Client: A glutamate on one strand stands out at this site, among threonines, glycines and a few hydrophobic side chains. The target is a ChrR-like cupin domain-containing protein from Actinomycetes, possibly just one domain of it, and the binder is a 74-residue minibinder.

Target sequence: MKEEREFFPTGDIAWEVVEGIEQRVLSIDNADGTLTRLARWPAGTTSGVDVIQHDYVEEVYLFEGELTDLTLEQTFHPGDYACRPPGMPHGPYTTVNGCLMLEIRYSAR

Starting binder: QKSPIEEAVEVLEEYLEKNPNLSAKSYGILATVFKGLANQTDDPETRKKAEELEQKALEKLAKKKEEDARQKNQ

Computed backbone of the complex, before any changes:
């Protein structure tokens, strides 16, 4: 289960590099890997050439910058939100100026 | 030691090769992206490659617009 933690400045958590992007893990359930993180894509980041799929539910809120989905032919902006059930194809993505997102991942049922 | 921008240019070049018949809108988006990447990098070789890919995307955009116009008239 996730540890109990009241409000704290997320800036106290160092950025760590994972697969070419930066993250701050805000909370994690050690038993099943359910997590909430901040994800920061540096300027000039691209996710790859293929659409993405994964087996967990992912919710995303875009706080800063912009993110372009090459398949949907759309650029997303701060305030935009996505909910991705397991197996949903999405992306690939690119960002020219970089972006900052809150991501919440958990297992379906 | 590739920068994120150099890597992005290479990945998006591969994306163009893998997808030779994108929509006009997609080619316009890619041209804008390559222009942005060219402006972000300090590396002259990466800038030149991004600018060449921008021009390639613009050429494909123009060709696709002609195709769409012909199909609309049929």
């Amino acid at each position: 289960m996730k540890e109990e933690r009241e409000f704290f400045p997320t800036g106290d958590i160092a950025w760590e590099v994972v697969e070419g992007i930066e993250q701050r893990v805000l909370s994690i359930d050690n038993a099943d890997g359910t997590l909430t993180r901040l994800a920061r894509w540096p300027a000039g980041t691209t996710s790859g050439v293929d659409v993405i799929q994964h087996d967990y539910v992912e919710e995303v809120y875009l706080f800063e910058g912009e993110l372009t989905d090459l398949t949907l032919e759309q650029t997303f902006h701060p305030g935009d939100y996505a909910c991705r059930p397991p197996g949903m194809p999405h992306g690939p993505y690119t960002t020219v100026n970089g972006c900052l997102m809150l991501e919440i991942r958990y297992s379906a049922r | 030691q590739k920068s994120p921008i150099e890597e992005a240019v290479e990945v998006l070049e591969e994306y163009l090769e893998k997808n030779p018949n994108l929509s006009a809108k997609s080619y316009g988006i890619l041209a804008t992206v390559f222009k942005g990447l060219a402006n972000q990098t300090d590396d002259p070789e990466t800038r030149k490659k991004a600018e060449e890919l921008e021009q390639k995307a613009l050429e494909k955009l123009a060709k696709k617009k002609e195709e769409d116009a012909r199909q609309k008239n049929q």

How do they fit together?

Consultant: Every structure and binding verdict here comes from computation, with no experimental measurement behind it. That glutamate is target E73, which meets binder S23 in a loop and K25, S26 and I29 on helix 2. Further along, that helix reaches target G44, T94, V96 and N97. Binder helix 1 lies across target T46 and the loop residues G48, V49, D50, L70 and P92.

Client: The first trial is Y15->F on helix 1, where the tyrosine rests against target V49, L70 and P92. What happens?

Consultant: It ranks far lower than the start, and no reliable bound arrangement emerges. Only the hydroxyl is removed, which suggests that it matters, though the contacts show no hydrogen bond to explain why.

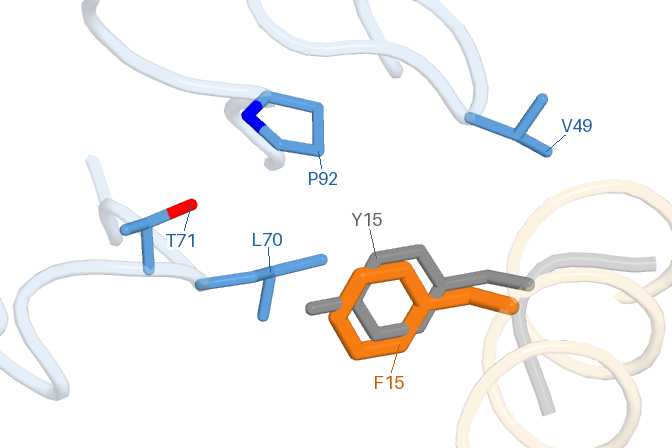
Binder Y15->F near target V49, L70, T71 and P92, with the old side chain gray, the new one orange and target residues blue. Each close-up shows one of several predicted models, with close polar atoms joined by dashes; the text goes by what most predictions agree on, which may be fewer bonds.

Client: What about Q40->A on helix 2? The glutamine hydrogen bonds to target N97 and the backbone of V96.

Consultant: Predicted binding is weaker. Alanine keeps no lasting contact with the target, probably because it is too short to span the gap.

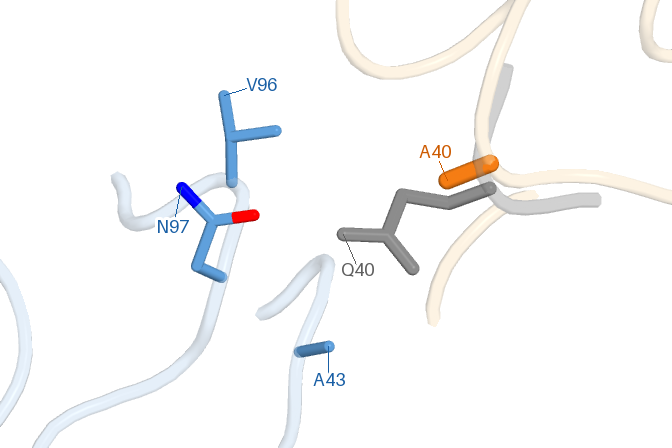
Binder Q40->A beside target A43, V96 and N97.

Client: P4->A and A8->E come together on helix 1. The proline only grazes target A43 and G44, and the alanine grazes G44 and T46.

Consultant: The pair is predicted to be strongly deleterious. Binder A4 remains peripheral, while E8 presses against target G44, T45 and T46 and hydrogen bonds to T94. Burying a large charged group may cost more than those contacts return, but the two mutations cannot be judged separately.

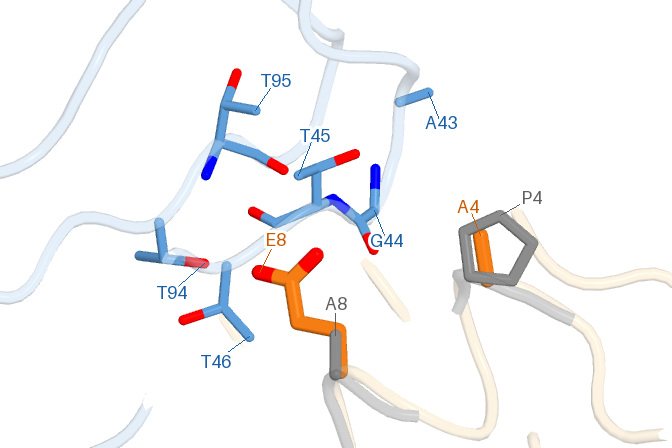
Binder P4->A and A8->E with target A43, G44, T45, T46, T94 and T95.

Client: And Q40->V, again replacing the amide that bonds to target V96 and N97?

Consultant: That ranks lower than the start. Valine touches target V96 but has no side-chain hydrogen bonds to offer, and this limited packing apparently falls short of replacing them.

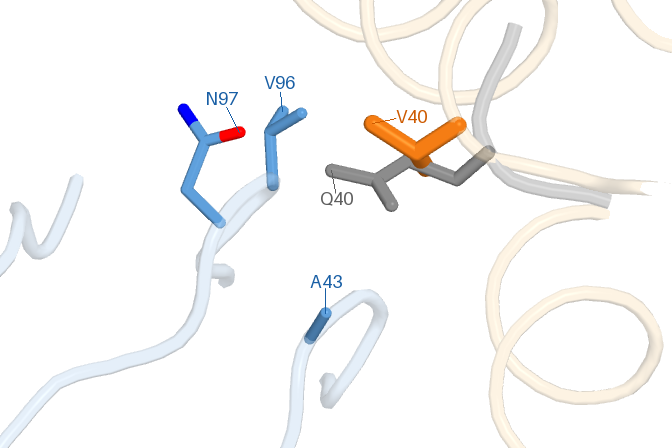
Binder Q40->V near target A43, V96 and N97.

Client: Next are I5->P and V11->T on helix 1. The isoleucine skims target A43 and G44, and the valine sits against T46 and G48.

Consultant: Predicted binding is stronger, so this becomes the current lead and both mutations carry forward. Each new residue keeps its predecessor's contacts, and binder P4 now meets target P42. Proline may adjust the start of the helix, and threonine may suit the partly polar surface while preserving valine's shape. Neither can take the credit alone.

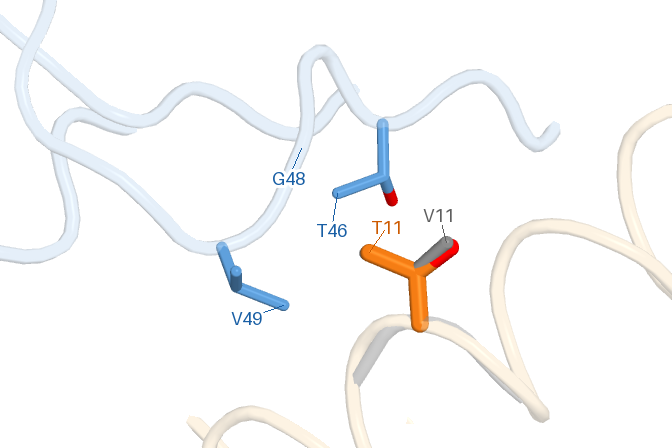
Binder V11->T beside target T46, G48 and V49.

Client: How does Y15->W fare, given the tyrosine's place against target V49, L70 and P92?

Consultant: It ranks lower than the current lead. Tryptophan retains those partners and adds target T71, but the salt bridge from binder K18 to target D50 disappears. The larger ring plausibly nudges its neighbor out of position.

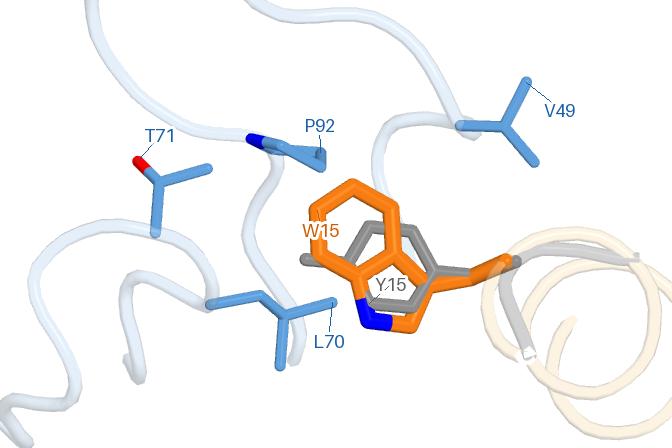
Binder Y15->W among target V49, L70, T71 and P92.

Client: G36->L changes a helix 2 glycine that hardly reaches target V96. What is the prediction?

Consultant: Much weaker predicted binding. Leucine contacts target V96, but binder Q40 loses its bond to that residue's backbone, and binder P4 leaves target P42. The added bulk may prop the helix away from the surface.

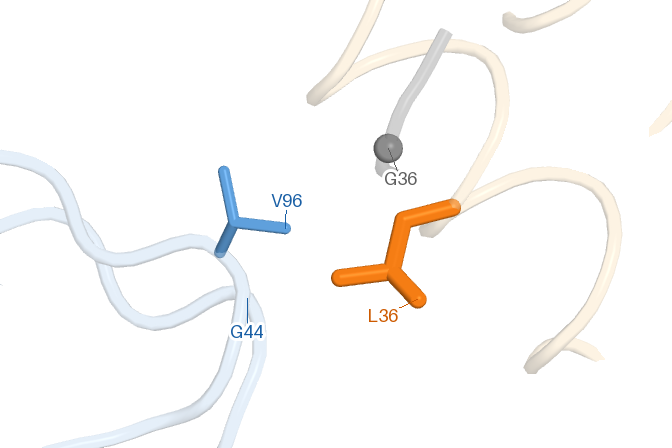
Binder G36->L with target G44 and V96.

Client: Take K25->I with I29->V. Both original residues lie against target E73, and the lysine also hydrogen bonds to its backbone.

Consultant: Together they rank far lower, and the binder has no dependable placement. Losing the lysine's hydrogen bond while shortening a neighbor could loosen the hold around target E73, although either mutation might dominate.

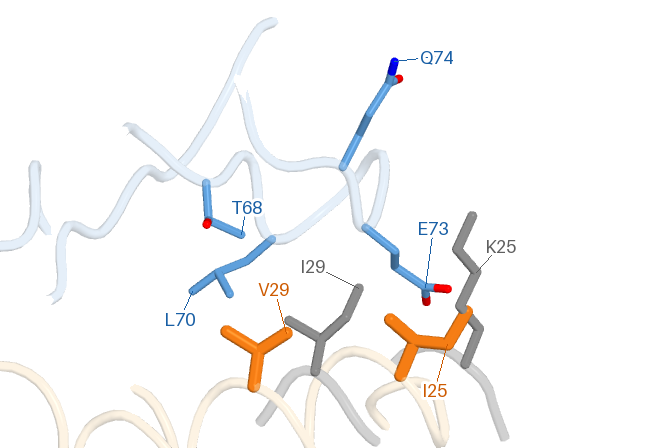
Binder K25->I and I29->V near target T68, L70, E73 and Q74.

Client: What does L12->F do? That helix 1 leucine leans on target T46.

Consultant: It is predicted to be highly deleterious. Phenylalanine reaches target L70 and T94 as well as T46, and binder P4, A8 and T11 gain contacts. However, binder Y15 loses target P92, and binder K18 loses both V49 and the D50 salt bridge. The ring seems to shift the helix, so new contacts come at the expense of established ones.

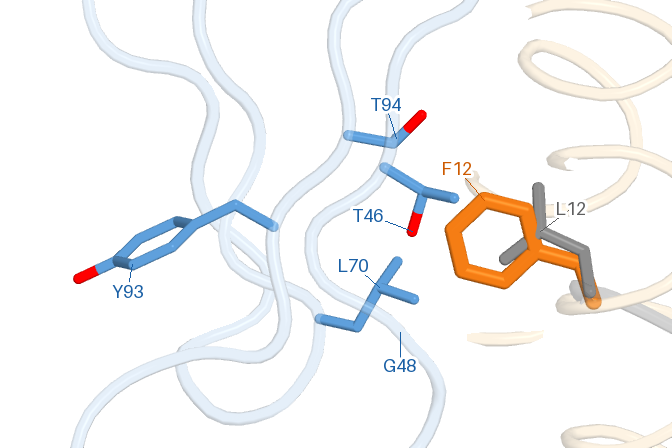
Binder L12->F among target T46, G48, L70, Y93 and T94.

Client: Now E14->Q with Y15->H. The glutamate contacts target V49, and the tyrosine covers V49, L70 and P92.

Consultant: Predicted binding is far weaker. Binder Q14 only brushes target V49, and H15 retains just L70. Binder A8 and T11 gain packing, while P4, L12 and K18 lose some. A smaller, more polar ring probably covers this hydrophobic patch poorly, but the trial does not isolate it.

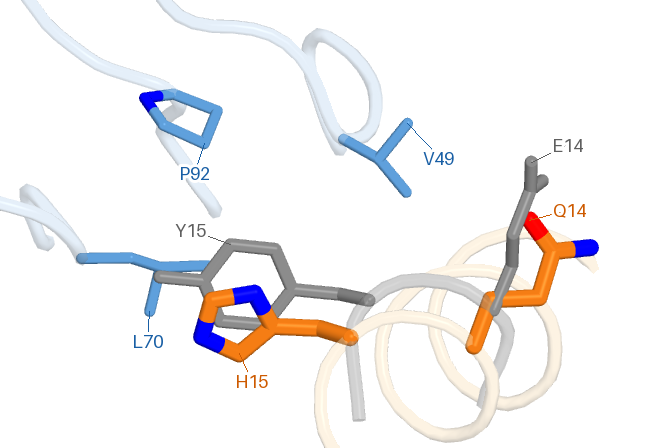
Binder E14->Q and Y15->H beside target V49, L70 and P92.

Client: Suppose the mutation is G36->M, at the glycine just skirting target V96.

Consultant: The design ranks much lower. Methionine settles against target V96 with no evident losses elsewhere, so the contacts alone do not explain it. Since leucine fares similarly, limited room is a reasonable guess.

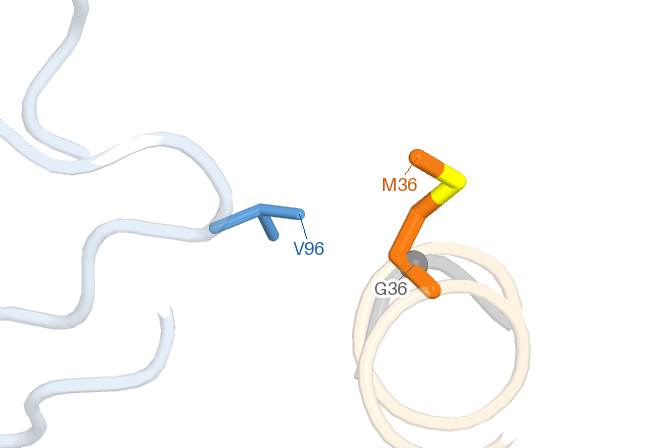
Binder G36->M next to target V96.

Client: And L12->V, at the leucine resting on target T46?

Consultant: That is predicted to be strongly deleterious. Valine makes no persistent target contact, and binder K18 slips off target V49. With phenylalanine apparently too bulky and valine too short, this position seems to need leucine's particular size and shape.

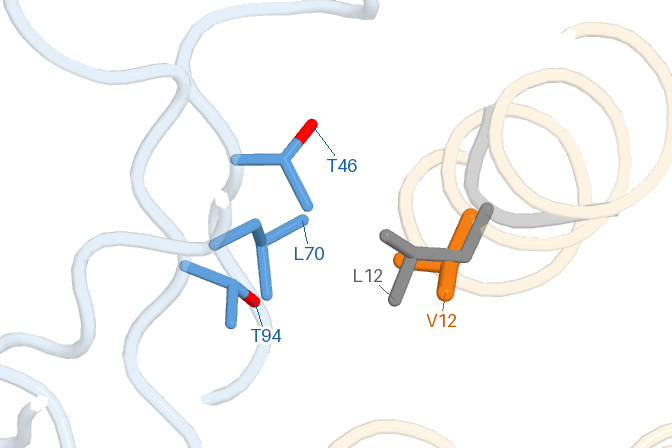
Binder L12->V with target T46, L70 and T94.

Client: S26->A replaces a helix 2 serine that hydrogen bonds to target E73. How does it compare?

Consultant: It ranks far lower than the current lead. Alanine still touches target E73 but has no hydroxyl to donate a hydrogen bond. The likely cost is a partly covered carboxylate deprived of a polar partner.

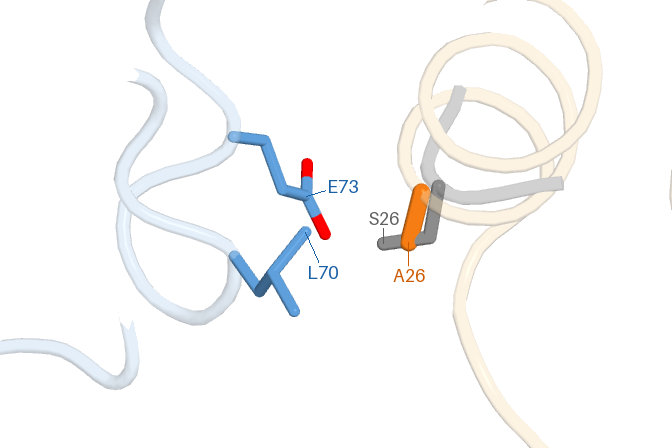
Binder S26->A near target L70 and E73.

Client: What about I29->Q, where the isoleucine lies alongside target E73?

Consultant: Predicted binding is much weaker. Glutamine keeps that contact and even adds a hydrogen bond to the backbone of target E73, so the contacts give no clear cause. Perhaps the bond cannot repay the cost of stripping water from the amide and giving up isoleucine's nonpolar surface.

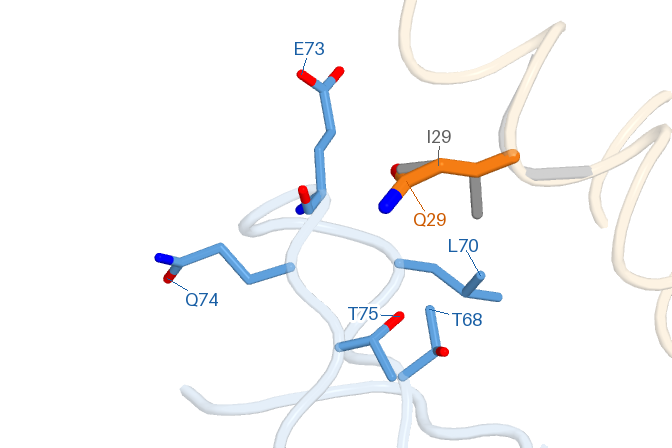
Binder I29->Q among target T68, L70, E73, Q74 and T75.

Client: E14->I swaps the helix 1 glutamate that touches target V49. What follows?

Consultant: It is predicted to be neutral, and the current lead keeps E14. Isoleucine also touches target V49, suggesting that this contact needs some side-chain surface but depends little on charge.

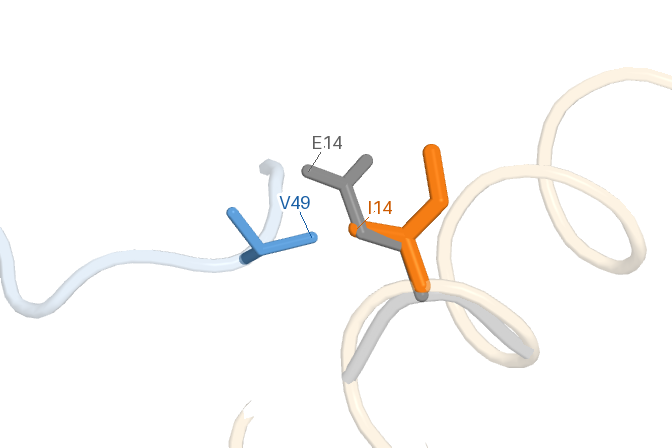
Binder E14->I beside target V49.

Client: Then Q40->I. In the current lead, the glutamine rests on target V96 and hydrogen bonds to its backbone and to N97.

Consultant: This mutation is predicted to be beneficial and joins the current lead. Isoleucine gives up the hydrogen bonds but lies against both target A43 and V96. Valine reaches only V96 and alanine neither, so the extra nonpolar reach probably makes the exchange worthwhile. Those two trials use the starting design, however, so the comparison is imperfect.

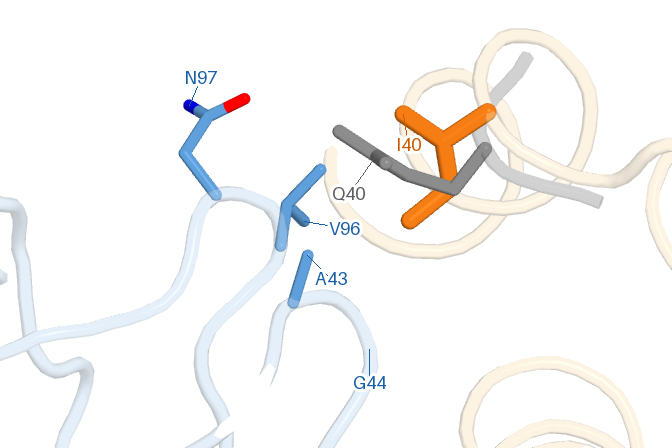
Binder Q40->I with target A43, G44, V96 and N97.

Client: How about A8->S, at the helix 1 alanine that lightly brushes target G44 and T46?

Consultant: It ranks higher, and the current lead now includes S8. Serine hydrogen bonds to the backbone of target G44 and T46, and to the T46 side chain. A small hydroxyl seems able to satisfy the strand's exposed polar groups without crowding them.

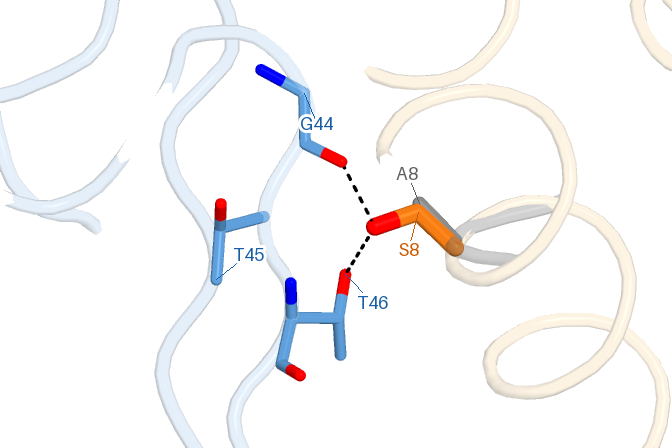
Binder A8->S beside target G44, T45 and T46.

Client: Y15->L replaces the ring spanning target V49, L70 and P92. Where does that land?

Consultant: Predicted binding is weaker. Leucine holds on to target V49 alone, presumably lacking the length and breadth to reach L70 and P92.

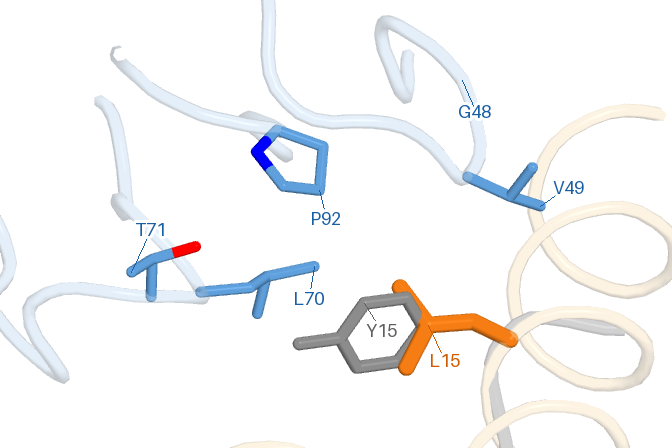
Binder Y15->L among target G48, V49, L70, T71 and P92.

Client: And L12->P with K25->R? The leucine contacts target T46, while the lysine lies against E73 and bonds to its backbone.

Consultant: The combination ranks far lower, with no trustworthy model of the complex. Proline in the middle of helix 1 may disrupt its backbone hydrogen bonding, but arginine's own effect remains unknown.

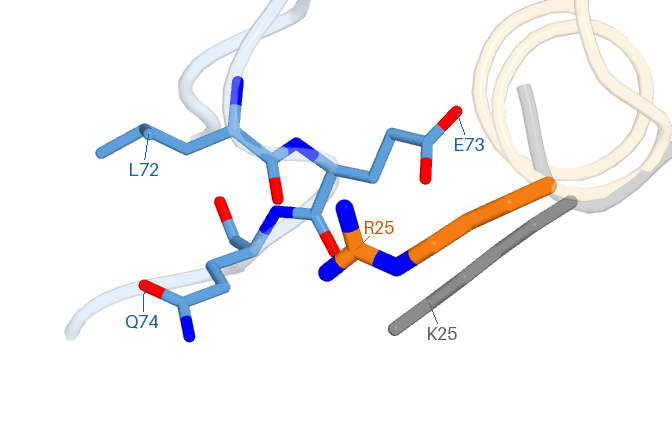
Binder K25->R near target L72, E73 and Q74, with the variant superimposed on the earlier design's pose.

Client: Which design comes out best overall?

Consultant: The one carrying I5->P, A8->S, V11->T and Q40->I. It ranks far higher than the start, and its interface is predicted with confidence.

Final binder: QKSPPEESVETLEEYLEKNPNLSAKSYGILATVFKGLANITDDPETRKKAEELEQKALEKLAKKKEEDARQKNQ

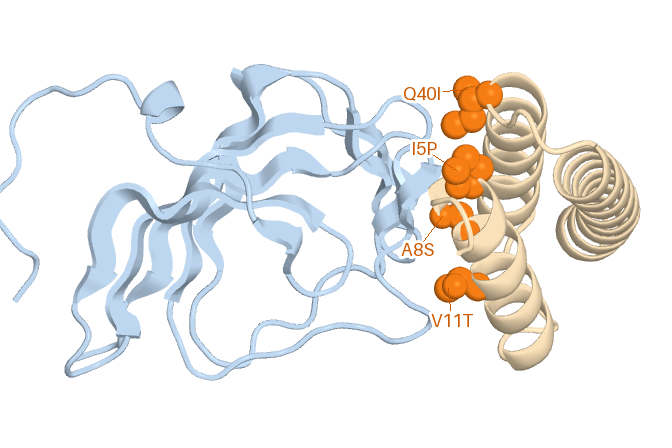
The whole final complex, with the target pale blue, the binder pale orange and side chains that differ from the start as orange spheres.

Client: So what does this target want from a binder?

Consultant: On helix 1, the predictions favor a small hydrogen-bonding serine at position 8 against target G44 and T46, leucine at 12 against T46, and tyrosine at 15 across V49, L70 and P92. Binder P5 and T11 are favored as a pair, and position 14 accepts glutamate or isoleucine. The salt bridge from binder K18 to target D50 looks worth preserving, though no trial isolates it.

Around target E73, they favor keeping binder S26 as a hydrogen bond donor and I29 as a nonpolar neighbor. Binder S23 and K25 also bond there, but their individual importance is untested. At binder position 40, isoleucine spanning target A43 and V96 is preferred.

The predictions argue against bulk at binder position 36, shorter side chains at 40, and resizing L12 or replacing Y15. Extra contacts alone are a poor guide, since several variants gain them and still rank lower. The modelled surface favors side chains that fit the available space and leave neighboring interactions intact.